# Design review: a minibinder against Erythranthe guttata SUMO

The starting design was a 64-residue minibinder that laid its third strand along a strand of the target, the small ubiquitin-related modifier (SUMO) of Erythranthe guttata. All structures and effects on binding described here were computed, so they are plausible estimates and not measurements.

Target sequence: MSTSGEEENQKPIAQPGYVNIKVNSQDGKQVFFRINRNTPLKKLMCAYRAKESLDNSIVFLFNGGRIRETHTPDKLEMKDGDEIDAMSNQIGGATSTDHA

Starting design: MKIKEYEVRGYIVYVFYDENGNVDMMTASKKDKNKIKPYDIYSSKLKTITEKTLEDFIDWVEKQ

In silico complex, binder last:
């Protein structure tokens, strides 16, 4: 009788600092990355822009917060399967709705 | 920046390396005849990627 839930003791999922991330574009496409938790997200953003033939007008959001290029997955506490939203820069939405 | 290309189960996986030859990240695309191929200019200093690592990534991709 094998103990399927404990094949060999509890082993931590010792990924040596990599995380799988899904990037969602506005058109419904997804781009999948596996990235070192210590790698600046600038590299992911640049690879995404190059792959999608986009420029720097794209902003990247994680949990509703804007990602800075020097942020890392570790700094943002990203976990496996987390999602980043890639969006066109939204210029008018925040300034036009806030008036007494 | 150095990029190597691998084919795994109908996907092309692009692996990105830092200046020290360590893997920064990888990304997968469906196999496609019209993709742009990066230049591979480093061979002896790049950390070897195991087939298991590539397959684990593609396993995850296929569950999304």

Binder Asp24 and Met26 made backbone hydrogen bonds with target Asn36 and Arg34. Between them, binder Met25 reached toward target Phe33, Ile35, Lys43 and Leu44, where the target's strand meets its helix. The binder's own helix covered the area around target Phe32 with Phe57, Trp60, Val61 and the terminal Gln64.

Each round was compared with the reference, the best design up to that point, beginning with this one.

## Round 1: M25E

M25E was predicted to be strongly deleterious. Binder Met25 had nestled among target Phe33, Ile35, Lys43 and Leu44, and with glutamate no reliable pose emerged. Burying a carboxylate in this largely hydrophobic groove probably cost more than nearby Lys43 could repay.

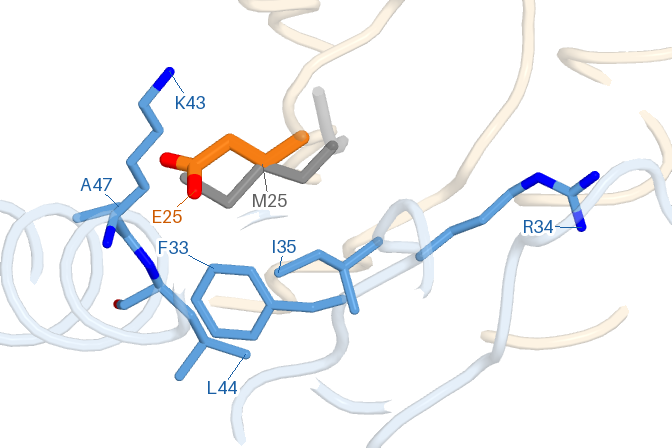
M25E laid onto the reference pose near target Phe33, Ile35, Lys43 and Leu44, with the old side chain gray, the new one orange and target residues blue. Here and below, any dashes link polar atoms that lie close in one sampled model; the text counts only contacts that most of the models share.

## Round 2: F57D

The prediction for F57D was also strongly deleterious. The binder's ring had rested against target Phe32, Phe33 and Arg34, whereas the aspartate variant could not be placed with confidence. A short, charged side chain presumably could not replace that broad aromatic surface, even beside an arginine.

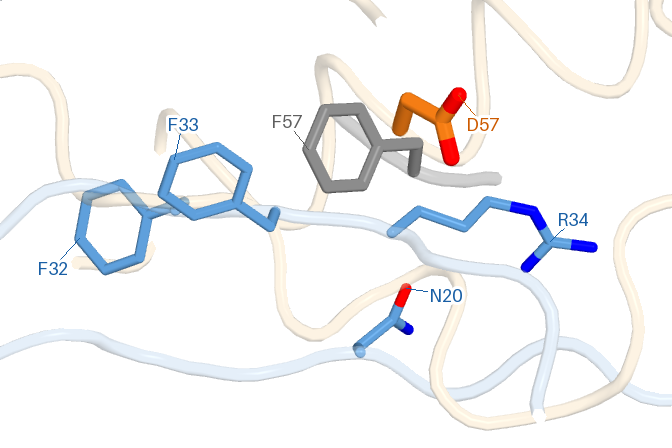
F57D laid onto the reference pose beside target Phe32, Phe33 and Arg34.

## Round 3: D18W

D18W was predicted to be deleterious. Binder Asp18, in a loop, had only grazed target Lys43, while tryptophan lay against target Asn38 and Thr39. The added contact did not explain the decline, though losing a negative charge near the lysine may have contributed.

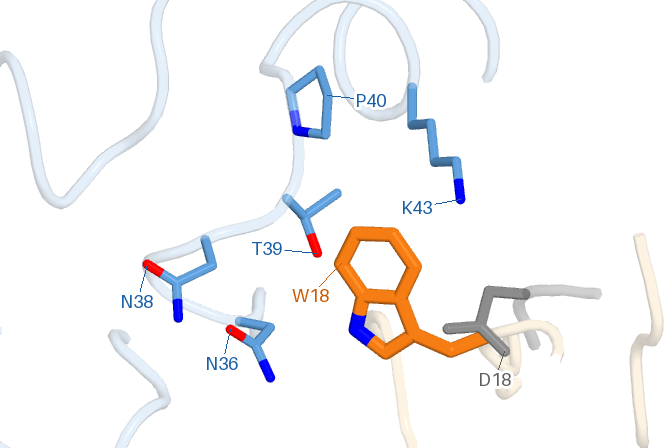
D18W with target Asn38, Thr39 and Lys43.

## Round 4: D24W, F57Y and Q64F

Together, D24W, F57Y and Q64F were predicted to be strongly deleterious, leaving no dependable pose. Binder Asp24 had formed a salt bridge with target Lys43 and a hydrogen bond with Thr39, and binder Gln64 had hydrogen-bonded to target Lys22. Aromatic replacements were poorly suited to these polar roles, while Tyr57 merely added a hydroxyl. The round could not apportion blame.

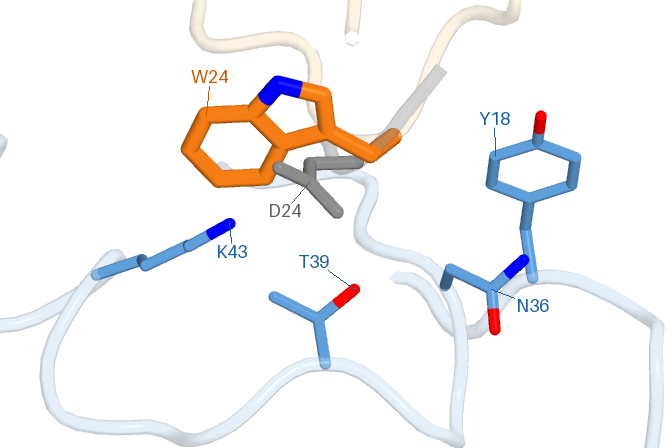
D24W with target Tyr18, Asn36, Thr39 and Lys43.

## Round 5: D18R, M25Q and V61A

The combination of D18R, M25Q and V61A was predicted to be highly deleterious, and its placement was uncertain. It put a positive charge near target Lys43, a polar amide in the hydrophobic groove and a smaller side chain at target Phe32. Any of these could have mattered.

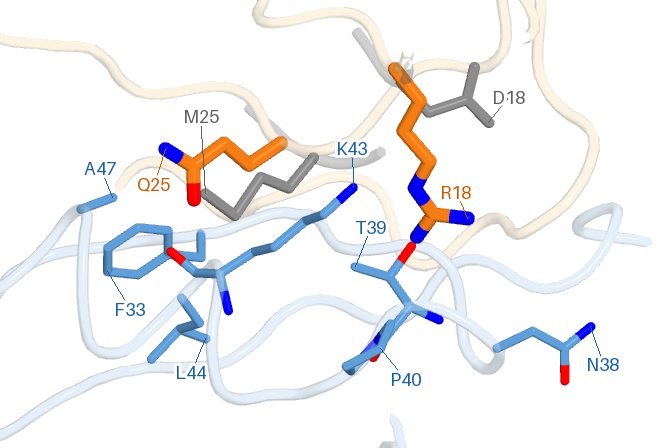
M25Q and D18R laid onto the reference pose near target Phe33, Thr39, Lys43 and Leu44.

## Round 6: M25R

On its own, M25R was predicted to be strongly deleterious. No trustworthy pose replaced methionine's fit against target Phe33, Ile35 and Leu44. With both charges disfavored, and glutamine part of another losing variant, the likeliest reading was that this groove needed a nonpolar side chain.

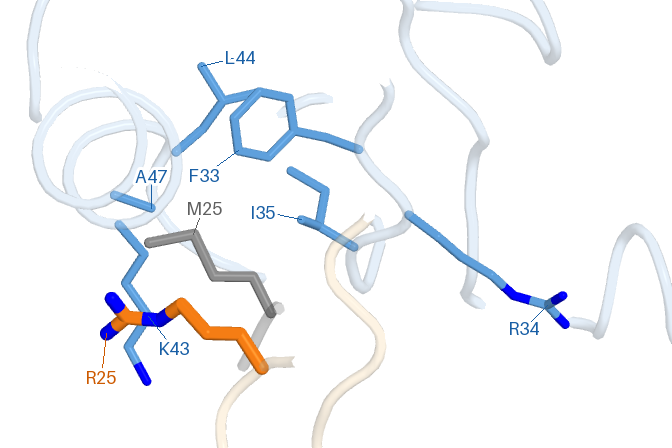
M25R with target Phe33, Ile35, Lys43 and Leu44.

## Round 7: M26R, A28H and F57Y

A strongly deleterious effect was predicted for M26R, A28H and F57Y together. The complex could not be modelled confidently. Binder Met26 had lain along target Arg34, where another arginine risked repulsion, and histidine added bulk where binder Ala28 had just brushed target Phe32 and Lys51. No edit was isolated.

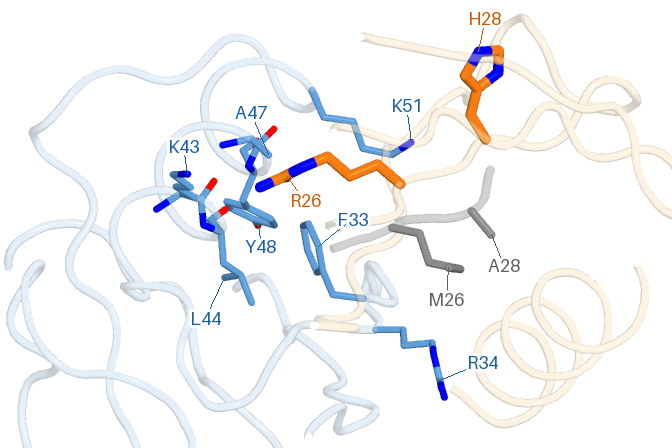
M26R and A28H laid onto the reference pose near target Phe33, Arg34 and Lys51.

## Round 8: I41L

I41L was predicted to be neutral and was not kept. Neither side chain touched the target consistently from this binder loop, so a conservative swap plausibly had little to alter.

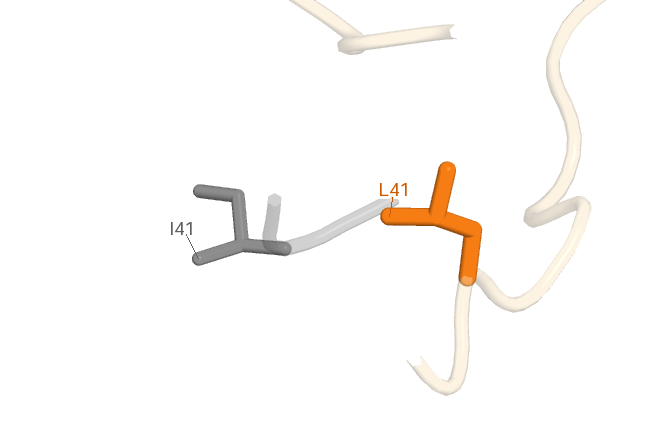
I41L, with the old binder laid onto the new pose and no target residue close enough to draw.

## Round 9: Y14W, T27F and W60N

As a set, Y14W, T27F and W60N were predicted to be deleterious. Binder Phe27 reached target Val31, Phe33, Ala47 and Lys51, but gave up threonine's hydrogen bond to the Phe32 backbone. Binder Trp60 had spanned target Asn20, Ile21, Lys22, Phe32 and Gly81, whereas asparagine only skimmed Pro12 and Asn20. Binder position 14 lost its faint contact with target Lys51. Losing the broad indole surface was a plausible but unisolated cause.

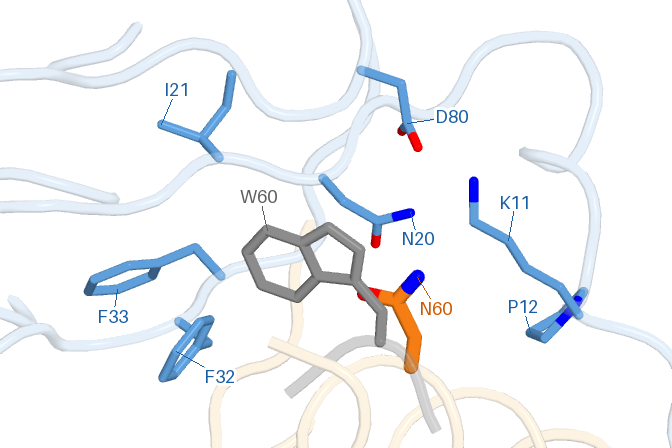
W60N with target Pro12, Asn20, Ile21 and Phe32.

## Round 10: D24L, W60M and V61T

D24L, W60M and V61T were jointly predicted to be strongly deleterious, with no convincing pose. Leucine could not form the salt bridge to target Lys43, while methionine and threonine offered less hydrophobic cover around target Phe32. Both parts of the interface were changed at once, so the cause remained open.

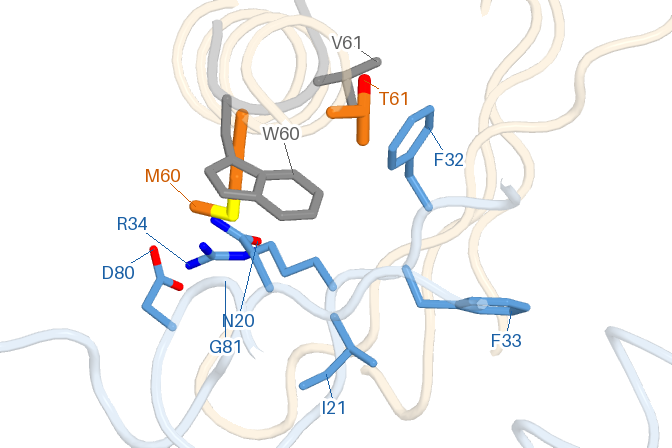
W60M and V61T laid onto the reference pose near target Asn20, Ile21, Phe32 and Gly81.

## Round 11: A28E

For A28E, the predicted effect was deleterious. Binder Ala28 had lightly touched target Phe32 and Lys51, but the variant took a different pose in which glutamate made no lasting contact. Together with the histidine variant, this suggested limited room for a larger side chain.

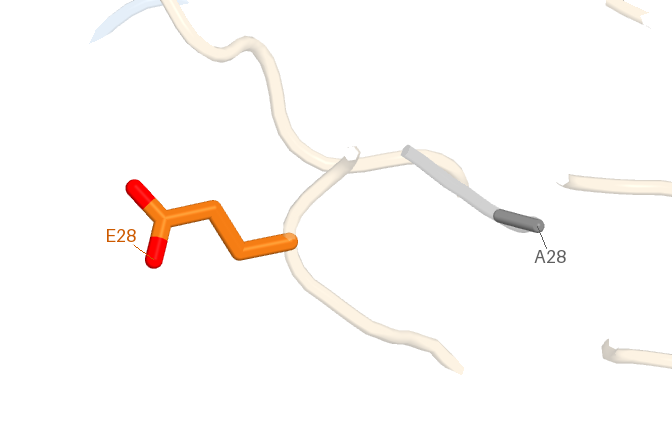
A28E, with the old binder laid onto the new pose and no target residue close enough to draw.

## Round 12: E62L

E62L was predicted to be strongly beneficial and became the reference. Neither residue at this binder helix position engaged the target steadily. New contacts appeared elsewhere: binder Pro38 met target Lys51, and binder Tyr39 settled against target Ala47 and hydrogen-bonded to its backbone. Leucine may have steadied the binder's fold, but the contacts did not reveal how the effect travelled.

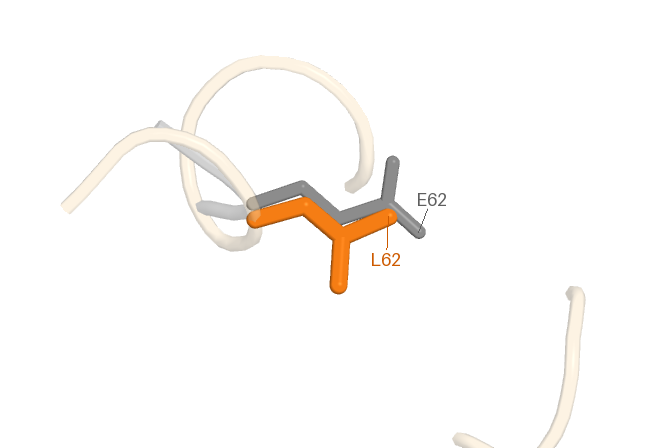
E62L, with no target residue close enough to draw.

## Round 13: F57Y

Tested alone, F57Y was predicted to be neutral, and the reference stood. Binder Tyr57 stayed against target Phe33 and Arg34 and exchanged packing with Phe32 for a hydrogen bond to its backbone. Meanwhile, binder Trp60 lost touch with target Ile21, so gains and losses may have cancelled. Tyrosine thus seemed an unlikely sole culprit in rounds 4 and 7.

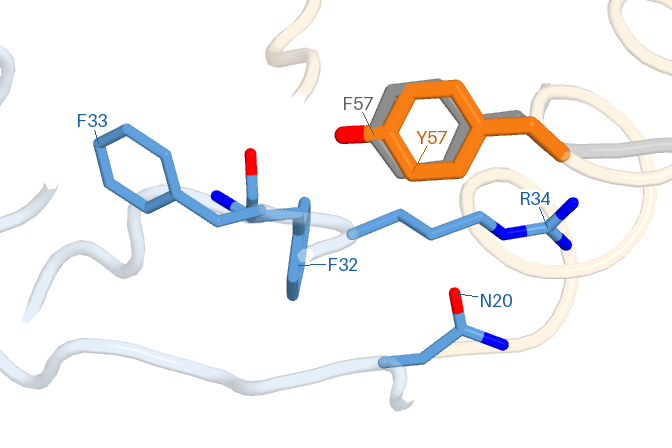
F57Y with target Asn20, Phe32, Phe33 and Arg34.

## Round 14: I3V, S29D and F57Y

I3V, S29D and F57Y together were predicted to be beneficial, and all were carried into the new reference. Binder Asp29 turned serine's hydrogen bond with target Lys51 into a salt bridge. Binder Tyr57 behaved as in the previous round, and position 3 stayed clear of the target. Since F57Y alone had been neutral, the new charge pair was the most plausible source, though it was not separated from the other edits.

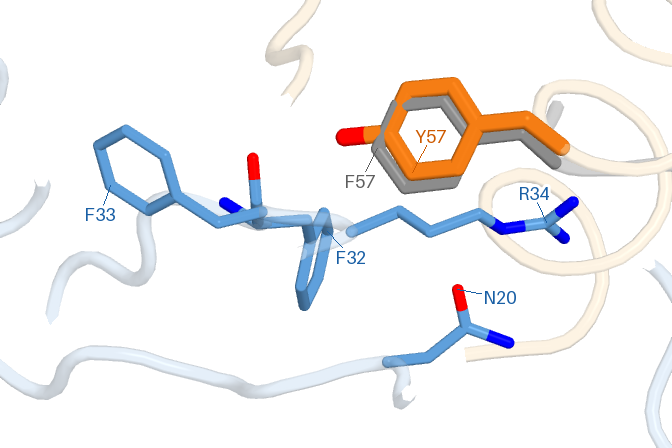
F57Y with target Asn20, Phe32, Phe33 and Arg34.

## Round 15: F16W, M26I and Y39L

The trio of F16W, M26I and Y39L was predicted to be strongly deleterious. Binder Trp16 and Ile26 preserved their predecessors' contacts with target Ala47 and Arg34, respectively. Binder Leu39, however, lost tyrosine's hydrogen bond to target Ala47 and its packing against Ala47 and Ala50.

The pose shifted, bringing binder Asp29 near the like-charged target Glu52. Target Lys51 lost its hydrogen bonds with binder Thr27 and Ala28 and its contact with Pro38. New packing by binder Thr27 and Ile41 apparently did not compensate. Y39L was a natural suspect, but was not tested alone.

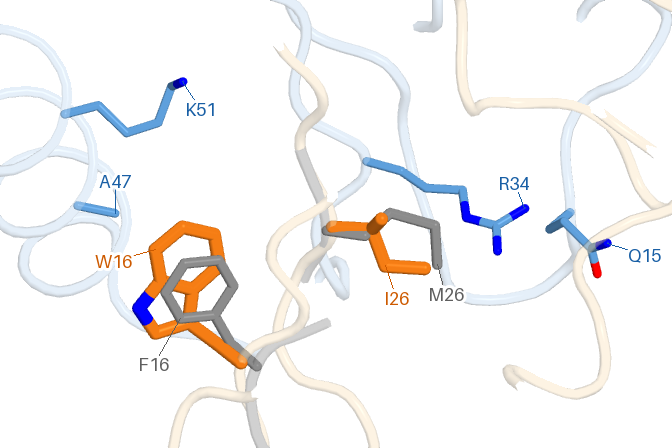
M26I and F16W with target Gln15, Arg34, Ala47 and Lys51.

## Round 16: D18N, M26Q and V61I

D18N, M26Q and V61I were predicted to be strongly deleterious in combination, and no pose was credible. They removed a charge near target Lys43, put a polar group along Arg34 and added bulk at Phe32. Each looked modest, and the contacts could not identify which mattered.

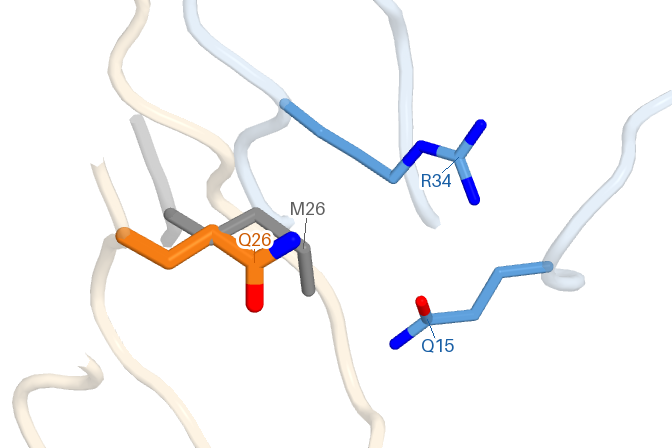
M26Q laid onto the reference pose beside target Gln15 and Arg34.

## Round 17: D29G

A strongly deleterious outcome was predicted for D29G. The salt bridge to target Lys51 shrank to a glancing contact, and binder Thr27 and Pro38 lost their hydrogen bond and packing with that lysine. Aspartate probably held Lys51 in place for its neighbors, although glycine may also have loosened the binder strand.

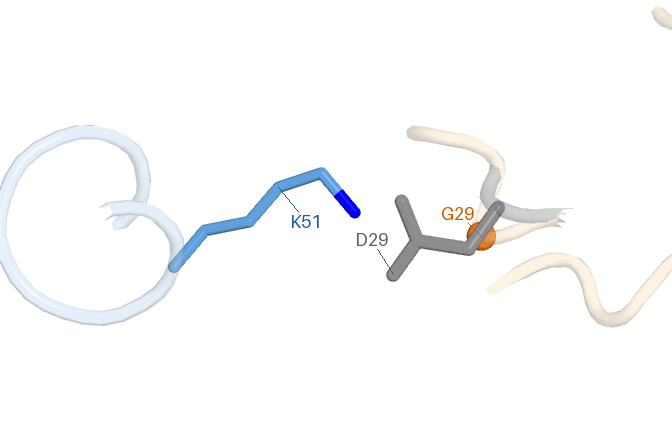
D29G with target Lys51.

## Round 18: M1P, P38L and Y57F

Combined, M1P, P38L and Y57F were predicted to be strongly deleterious. Binder position 1 lost contact with target Lys43, and position 38 with Lys51. Hydrogen bonds from binder Thr27 and Ala28 to Lys51, and from Tyr39 to the target's Ala47 backbone, also disappeared. Binder Phe57 returned to packing against target Phe32, and Trp60 regained target Ile21 and Gly81. The earlier neutral exchange at position 57 pointed suspicion toward the other edits, perhaps because proline had shaped the loop carrying Tyr39.

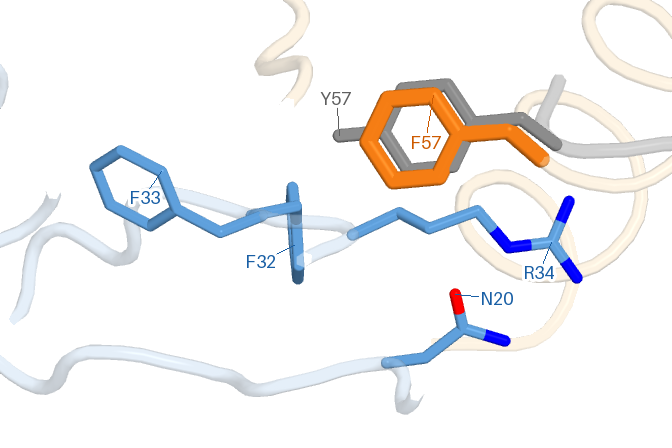
Y57F with target Asn20, Phe32, Phe33 and Arg34.

## The final design

The best design came from round 14 and carried I3V, S29D, F57Y and E62L. It was predicted to be far better than the start, with a confidently modelled interface.

Final sequence: MKVKEYEVRGYIVYVFYDENGNVDMMTADKKDKNKIKPYDIYSSKLKTITEKTLEDYIDWVLKQ

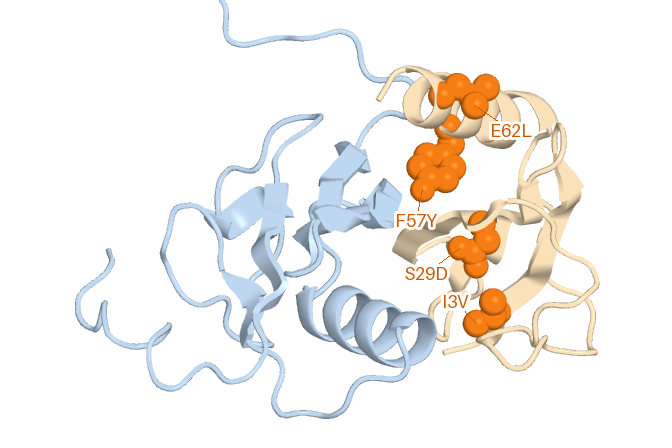
The final complex, with the target pale blue, the binder pale orange and side chains that differ from the start as orange spheres.

## What this target wanted

The predictions favored a binder strand paired with target Arg34 and Asn36, with nonpolar Met25 in the groove lined by target Phe33, Ile35 and Leu44. Acidic side chains flanked it: binder Asp24 faced target Lys43, and Asp29 faced Lys51. Binder Thr27, a small Ala28, Pro38 and Tyr39 completed the network around target Lys51 and Ala47.

Over target Phe32, the predictions favored phenylalanine or tyrosine at binder position 57, alongside Trp60 and Val61. Leucine was preferred to glutamate at position 62, despite lying outside the interface.

The clearest things to avoid were charge at binder position 25, aspartate at 57 and glycine at 29, followed by tryptophan at 18 and glutamate at 28. Support for keeping binder Asp24, Met26, Thr27, Pro38, Tyr39, Trp60 and Val61 was less direct, because they were only changed alongside other residues.